User: The target is the N-terminal Ras-GEF domain of human Ral guanine nucleotide dissociation stimulator: KVRTVKAGTLEKLVEHLVPAFQGSDLSYVTIFLCTYRAFTTTQQVLDLLFKRYGRCDALTASSRYGCILPYSDEDGGPQDQLKNAISSILGTWLDQYSEDFCQPPDFPCLKQLVAYVQLNMPGSDLERRAHLLLAQLE

The starting binder is a nanobody: EVQLVESGGRLVRTGGSLRLSCAASGSTFSITAYGWFRQAPGKEREVVALILARDGITWHADFVKGRFTISRDNAKNTVYLQMNSLKPEDTAVYYCAAMERRDRAVYWGQGTQVTVSS

The two are predicted to dock like this:
Amino acid sequence: KVRTVKAGTLEKLVEHLVPAFQGSDLSYVTIFLCTYRAFTTTQQVLDLLFKRYGRCDALTASSRYGCILPYSDEDGGPQDQLKNAISSILGTWLDQYSEDFCQPPDFPCLKQLVAYVQLNMPGSDLERRAHLLLAQLE
Amino acid sequence: EVQLVESGGRLVRTGGSLRLSCAASGSTFSITAYGWFRQAPGKEREVVALILARDGITWHADFVKGRFTISRDNAKNTVYLQMNSLKPEDTAVYYCAAMERRDRAVYWGQGTQVTVSS
């Protein structure tokens, strides 16, 4: 049975991933990805991460994939540093713990990841890798 | 399968110190991380500190930073929580957890009670 953790603590832990990466505290990212399954689920982590670092409108707030809209279309905009950090965190997660995204039968976490990277990081290596994994499972 | 047994919980006064132990046994070779969690009556369980089994990287929650230290003795397969400057709000049952990567299993101990009096 999943043991519940204080909701405000979880949001704070997930929210810290990007500042920790940007501040070169890569140990935080490593320990979080290694340990989070003890106190939450992959789905909850993705939901919180994209809520914090994605965009929503009324239609996407109710969608299966949540807040996955991009902030800006412009290269070099204020969100490029955030996209780089999120891409690196998601890339590390997919490299080291790809099985976290592989929940049969419909793989909702992997589909959410693919949707996010298609909209926010089109043409990236991360997009290709996530699509490839999904194609292998389906 | 991994078994975890916590020990060391007792009544202590505010400002006191206490060391909790978590002895791990069984098939521990696949454990990638250990952690201490706590749960006070009527409250949700919260993560206190985490340690990676391989390289010993640690993390501590903000509410215990500077007061609690997680550590591990690989030879004894034992995880510790050194608790200094204890406060009444630290009163809780403390649980040890072990996290396995491949099977994504989380193993829990039975808990040890820590009570901090005024």

Where does it sit?

Expert: It covers a mostly helical surface. Its CDR2 residues L50, L52 and W59 surround target I31, while M99 in CDR3 rests against target T35 and A38. Binder R101 and R104 form salt bridges with target E99 and D100, respectively. Numbering is sequential along each chain, without an antibody scheme.

All structures and binding outcomes here are computed predictions, not measurements. Each candidate is built from and compared with the reference, the best design so far.

User: What do L50I, L52I and T58Y do?

Expert: They are predicted to weaken binding greatly. The leucines cover target I31, C34 and T35, and T58 grazes I31; afterwards, the binder cannot be placed reliably. Isoleucine's earlier branching may fit this helix poorly, but the tyrosine could also be responsible.

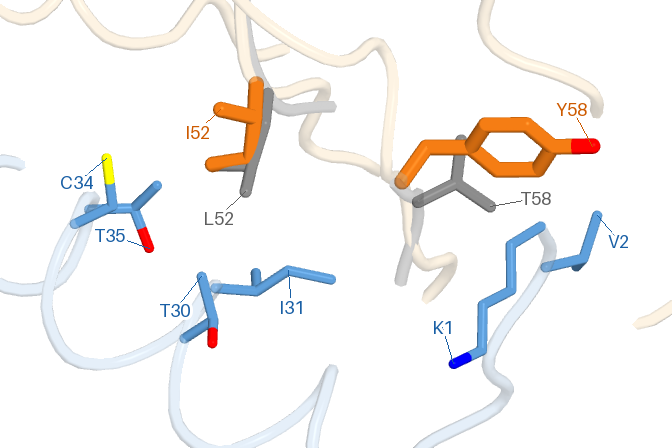
L52I and T58Y near target I31, C34 and T35, with old side chains gray, new ones orange and target residues blue. Here and below, any dashes link polar atoms that lie close in one sampled model; the text counts only contacts that most of the models share.

User: And A33I, R101G and V106K?

Expert: This candidate is expected to be a far weaker binder. Originally, A33 skims target C34 and T35, R101 engages target Q96, Y97 and E99, and V106 meets target A38. No dependable arrangement remains. Removing a salt bridge and putting charge at a nonpolar contact could both contribute.

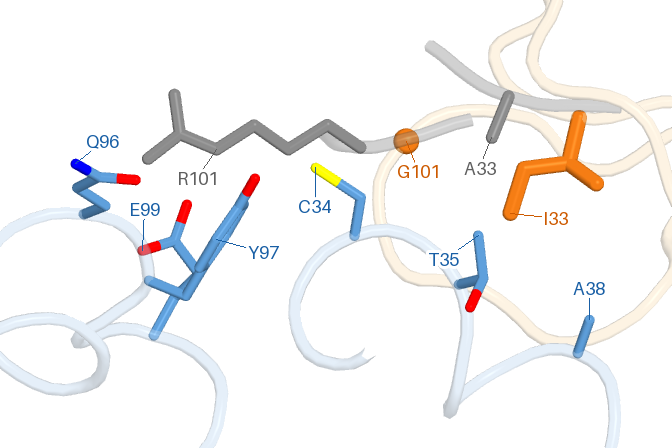
A33I and R101G with target C34, T35, Q96, Y97 and E99.

User: What about W59M, R101V and V106W?

Expert: The modelled interface probably deteriorates. The binder sits differently: position 59 trades target L13, Y28 and I31 for Y65, I68 and A115, V101 meets target P122, and W106 has no consistent partner. The move obscures each change's role.

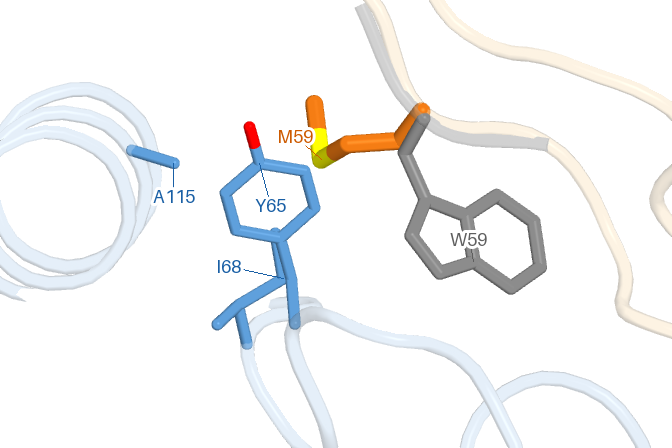
W59M near target Y65, I68 and A115, with the old binder overlaid on the new pose.

User: How does M99F fare?

Expert: It is predicted to be severely damaging. Methionine lies against target T35 and A38, whereas phenylalanine leaves the binder's placement uncertain. In this reference, the loop may struggle to accommodate a rigid ring.

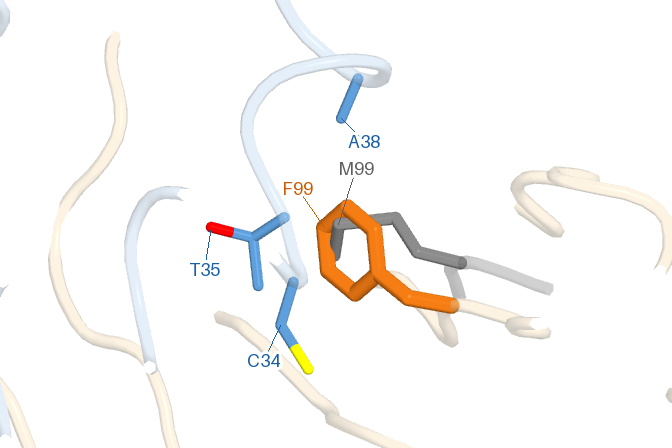
M99F beside target C34, T35 and A38.

User: And L52W with R104W?

Expert: The pair is expected to reduce affinity sharply. L52 touches target I31 and C34, and R104 pairs with target D100; with tryptophans, no reliable complex emerges. Added bulk or lost charge could explain it.

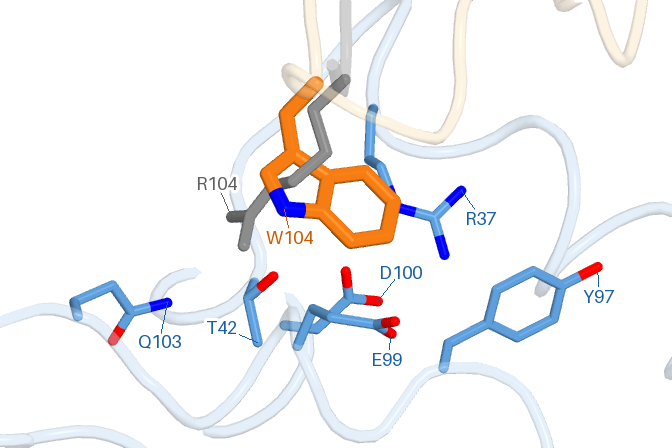
R104W among target R37, Y97, E99 and D100.

User: What does R101K do?

Expert: It is predicted to be tolerated, with no real gain, so the reference stays. Lysine keeps arginine's contact with target Y97 and hydrogen bond to the Q96 backbone. The salt bridge to target E99 disappears, suggesting it is dispensable.

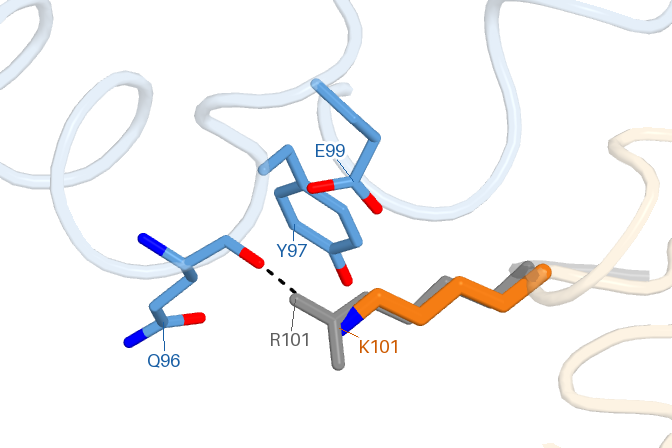
R101K beside target Q96, Y97 and E99.

User: And M99Y with R104Y?

Expert: Binding is predicted to weaken greatly. Methionine's fit against target T35 and A38 and arginine's bridge to target D100 give way to an unresolved placement. Tyrosine supplies neither the flexibility nor the charge, though the effects cannot be separated.

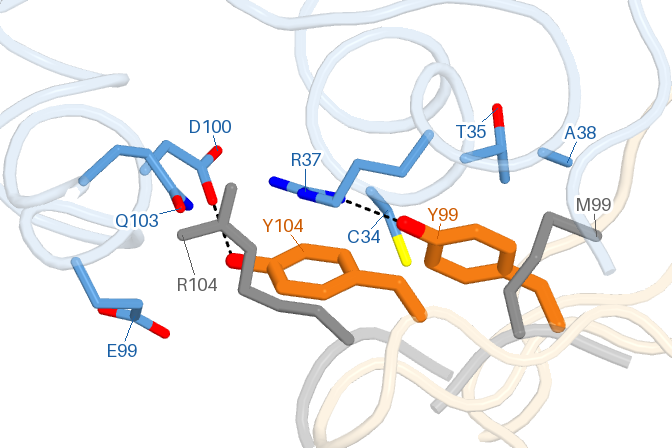
M99Y and R104Y near target T35, R37, A38 and D100.

User: What happens with W59V?

Expert: Expected affinity is about the same, and the reference keeps W59. Valine still touches target Y28 and I31 but misses L13. The binder shifts, losing E44's contacts with target K6 while T58 gains hydrogen bonds to the backbone of target K1 and R3, which may compensate.

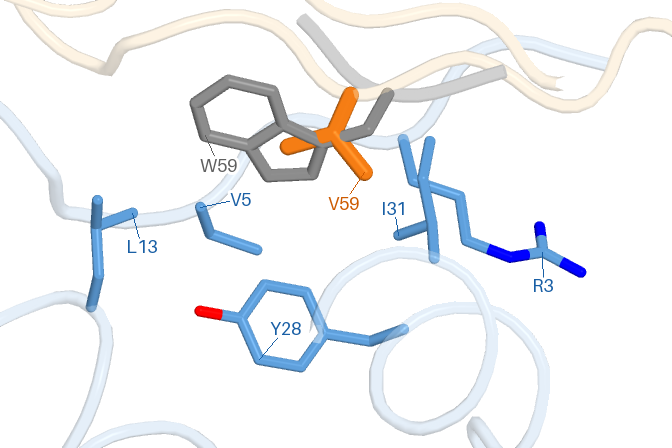
W59V with target L13, Y28 and I31.

User: And I57P together with R101K?

Expert: They are expected to enhance affinity greatly, and this candidate becomes the reference. Proline keeps isoleucine's contact with target S27 and adds I31, while position 101 retains only target Y97. Since R101K alone is neutral, proline probably drives the gain, at least alongside lysine, perhaps by stiffening CDR2 in a suitable shape.

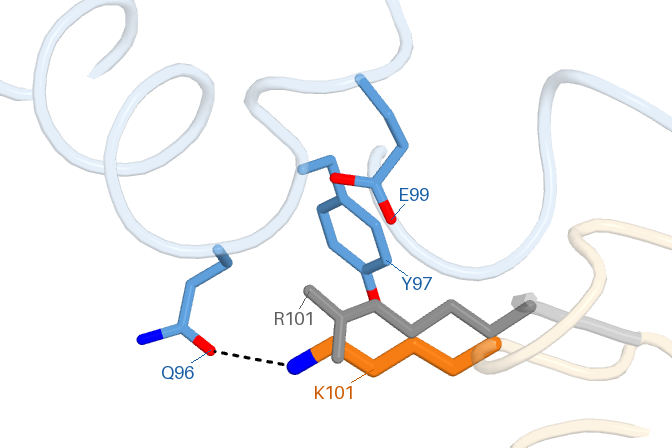
R101K near target Q96, Y97 and E99.

User: What about K101R and R104P?

Expert: The modelled interface deteriorates. R101 recovers its bonds to target Q96 and E99, but P104 has no lasting contact, whereas R104 lies against target R37 and E99 and pairs with D100. Given the earlier similarity of lysine and arginine at 101, losing R104 is the likelier cause.

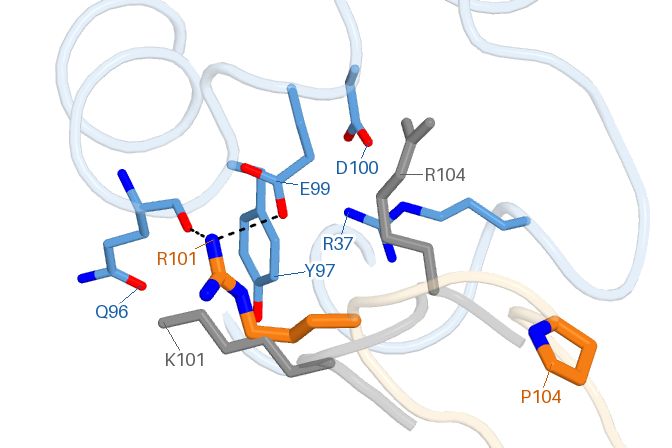
K101R and R104P with target R37, Q96, E99 and D100.

User: And T32D, in CDR1?

Expert: It is predicted to be slightly advantageous, and joins P57 and K101 in the reference. Like threonine, aspartate only brushes target C34. Binder R104 gains a salt bridge to target E99, so the benefit may be indirect.

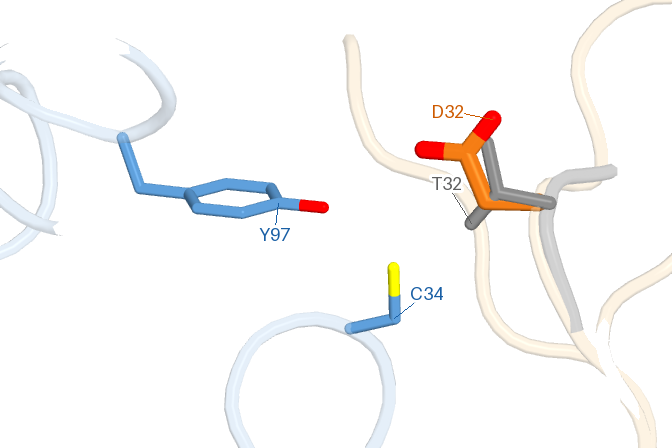
T32D near target C34 and Y97.

User: What does M99F do in this reference?

Expert: Here it is predicted to be tolerated, leaving the ranking about level, and is not kept. The ring meets target T35 and A38 as methionine does. Binder D32 gains a hydrogen bond to target Y97, while binder R45 and W108 lose target R3. The contrast with the earlier M99F suggests that the surrounding sequence matters.

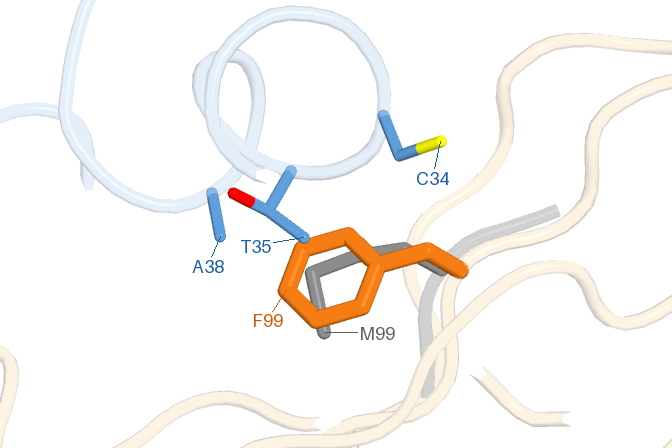
M99F with target C34, T35 and A38.

User: How about D32W and K101V?

Expert: This is expected to be a slightly weaker binder. Tryptophan reaches further than aspartate, touching target C34, R37 and Y97 and hydrogen bonding to the C34 backbone. However, valine loses lysine's contact with target Y97, and salt bridges to target K6 and E99 vanish, possibly outweighing the added packing.

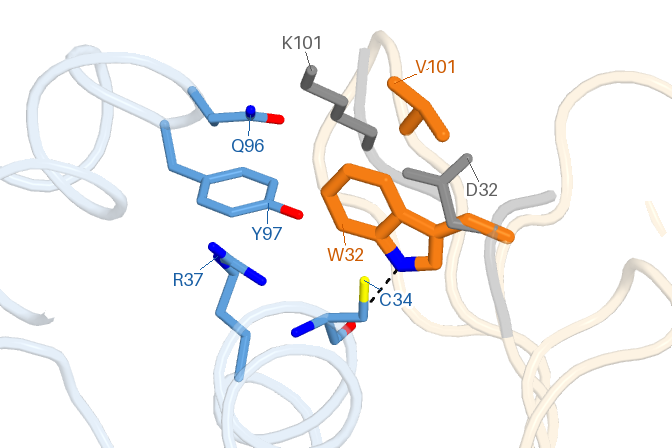
D32W and K101V among target C34, R37, Q96 and Y97.

User: And M99Y alone?

Expert: It is predicted to weaken binding greatly. Tyrosine keeps methionine's partners, target T35 and A38, but binder L52 loses target C34 and R104 loses its bridge to target E99. Because phenylalanine is tolerated in this reference, the extra hydroxyl may be poorly accommodated.

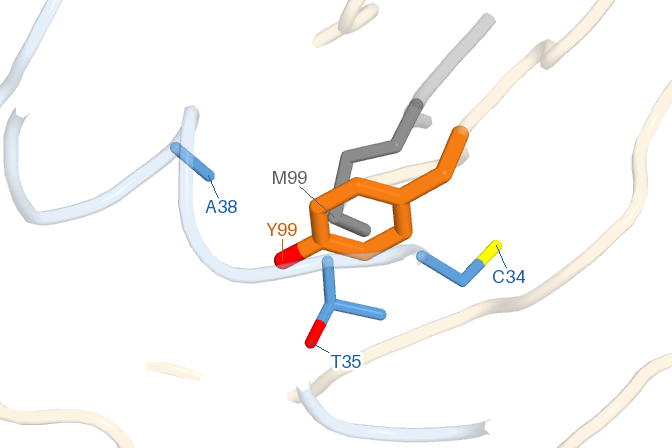
M99Y beside target C34, T35 and A38.

User: What about M99L?

Expert: It is expected to reduce affinity. Leucine also touches target T35 and A38, so those contacts do not explain the difference. Its branched shape may nudge the binder, as the salt bridges from binder E46 to target K6 and binder R104 to target E99 are lost.

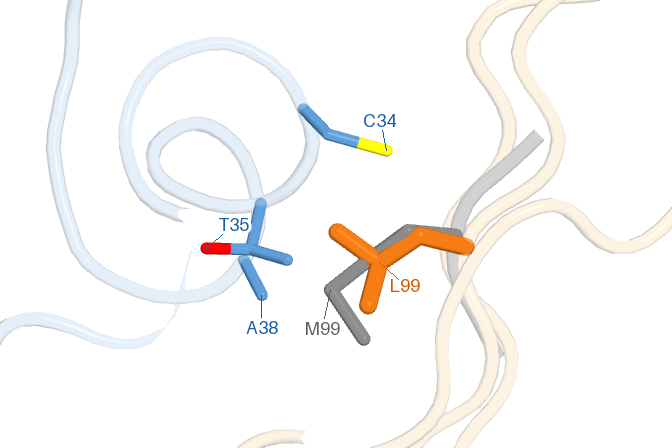
M99L beside target C34, T35 and A38.

User: And D32E, P57S and M99F together?

Expert: They are predicted to strengthen binding, making this the reference. The longer E32 rests against target C34 and Y97 and hydrogen bonds to Y97. S57 replaces proline's packing against target S27 with a hydrogen bond, and F99 adds target R37 to T35 and A38. The backbone of binder E100 and R104 also bonds to target R37, although the bridges to target K6 and E99 go. M99F alone is neutral in the preceding reference, and no single change can take the credit.

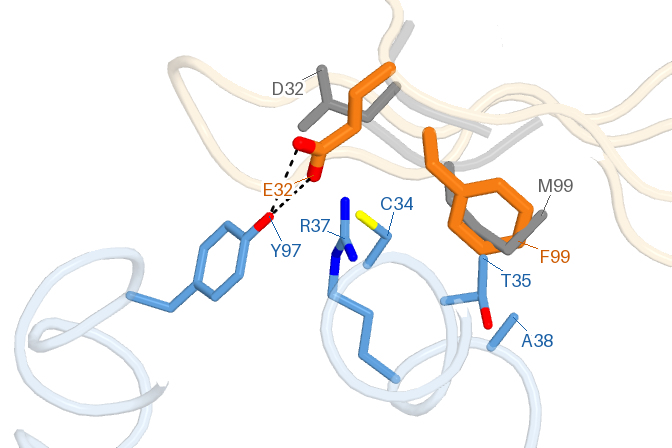
M99F and D32E with target C34, T35, R37, A38 and Y97.

User: Which design ranks highest overall?

Expert: The one carrying T32E, I57S, M99F and R101K, expected to be a far stronger binder than the start, with a confidently modelled interface: EVQLVESGGRLVRTGGSLRLSCAASGSTFSIEAYGWFRQAPGKEREVVALILARDGSTWHADFVKGRFTISRDNAKNTVYLQMNSLKPEDTAVYYCAAFEKRDRAVYWGQGTQVTVSS

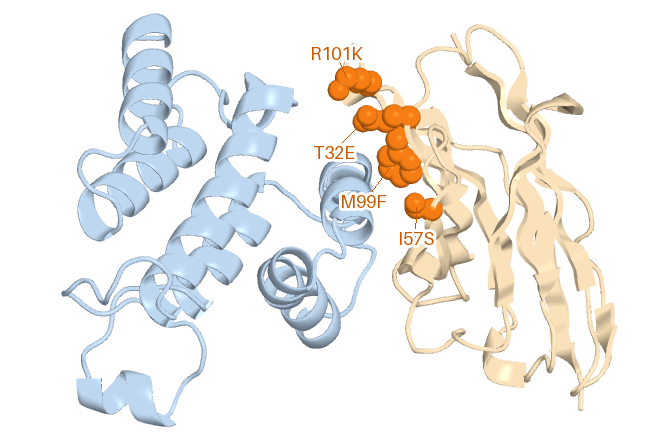
The whole final complex, with the target pale blue, the binder pale orange and side chains differing from the start as orange spheres.

User: What does this target want from a binder?

Expert: The predictions favor a hydrophobic center with polar edges. Binder L50, L52 and W59 enclose target I31, with valine tolerated at 59, while framework F37 and W108 cover target A38. At the edges, they favor glutamate at 32 reaching target Y97, serine or proline at 57 beside target S27, and lysine or arginine at 101. Binder R104 pairs with target D100, and the CDR3 backbone hydrogen bonds to target R37.

Binder position 99 suits methionine or, in a compatible background, phenylalanine; tyrosine and leucine are best avoided. Every candidate replacing R104, V106 or the CDR2 leucines also ranks lower or probably lower, though always with other changes present, so those warnings are less certain.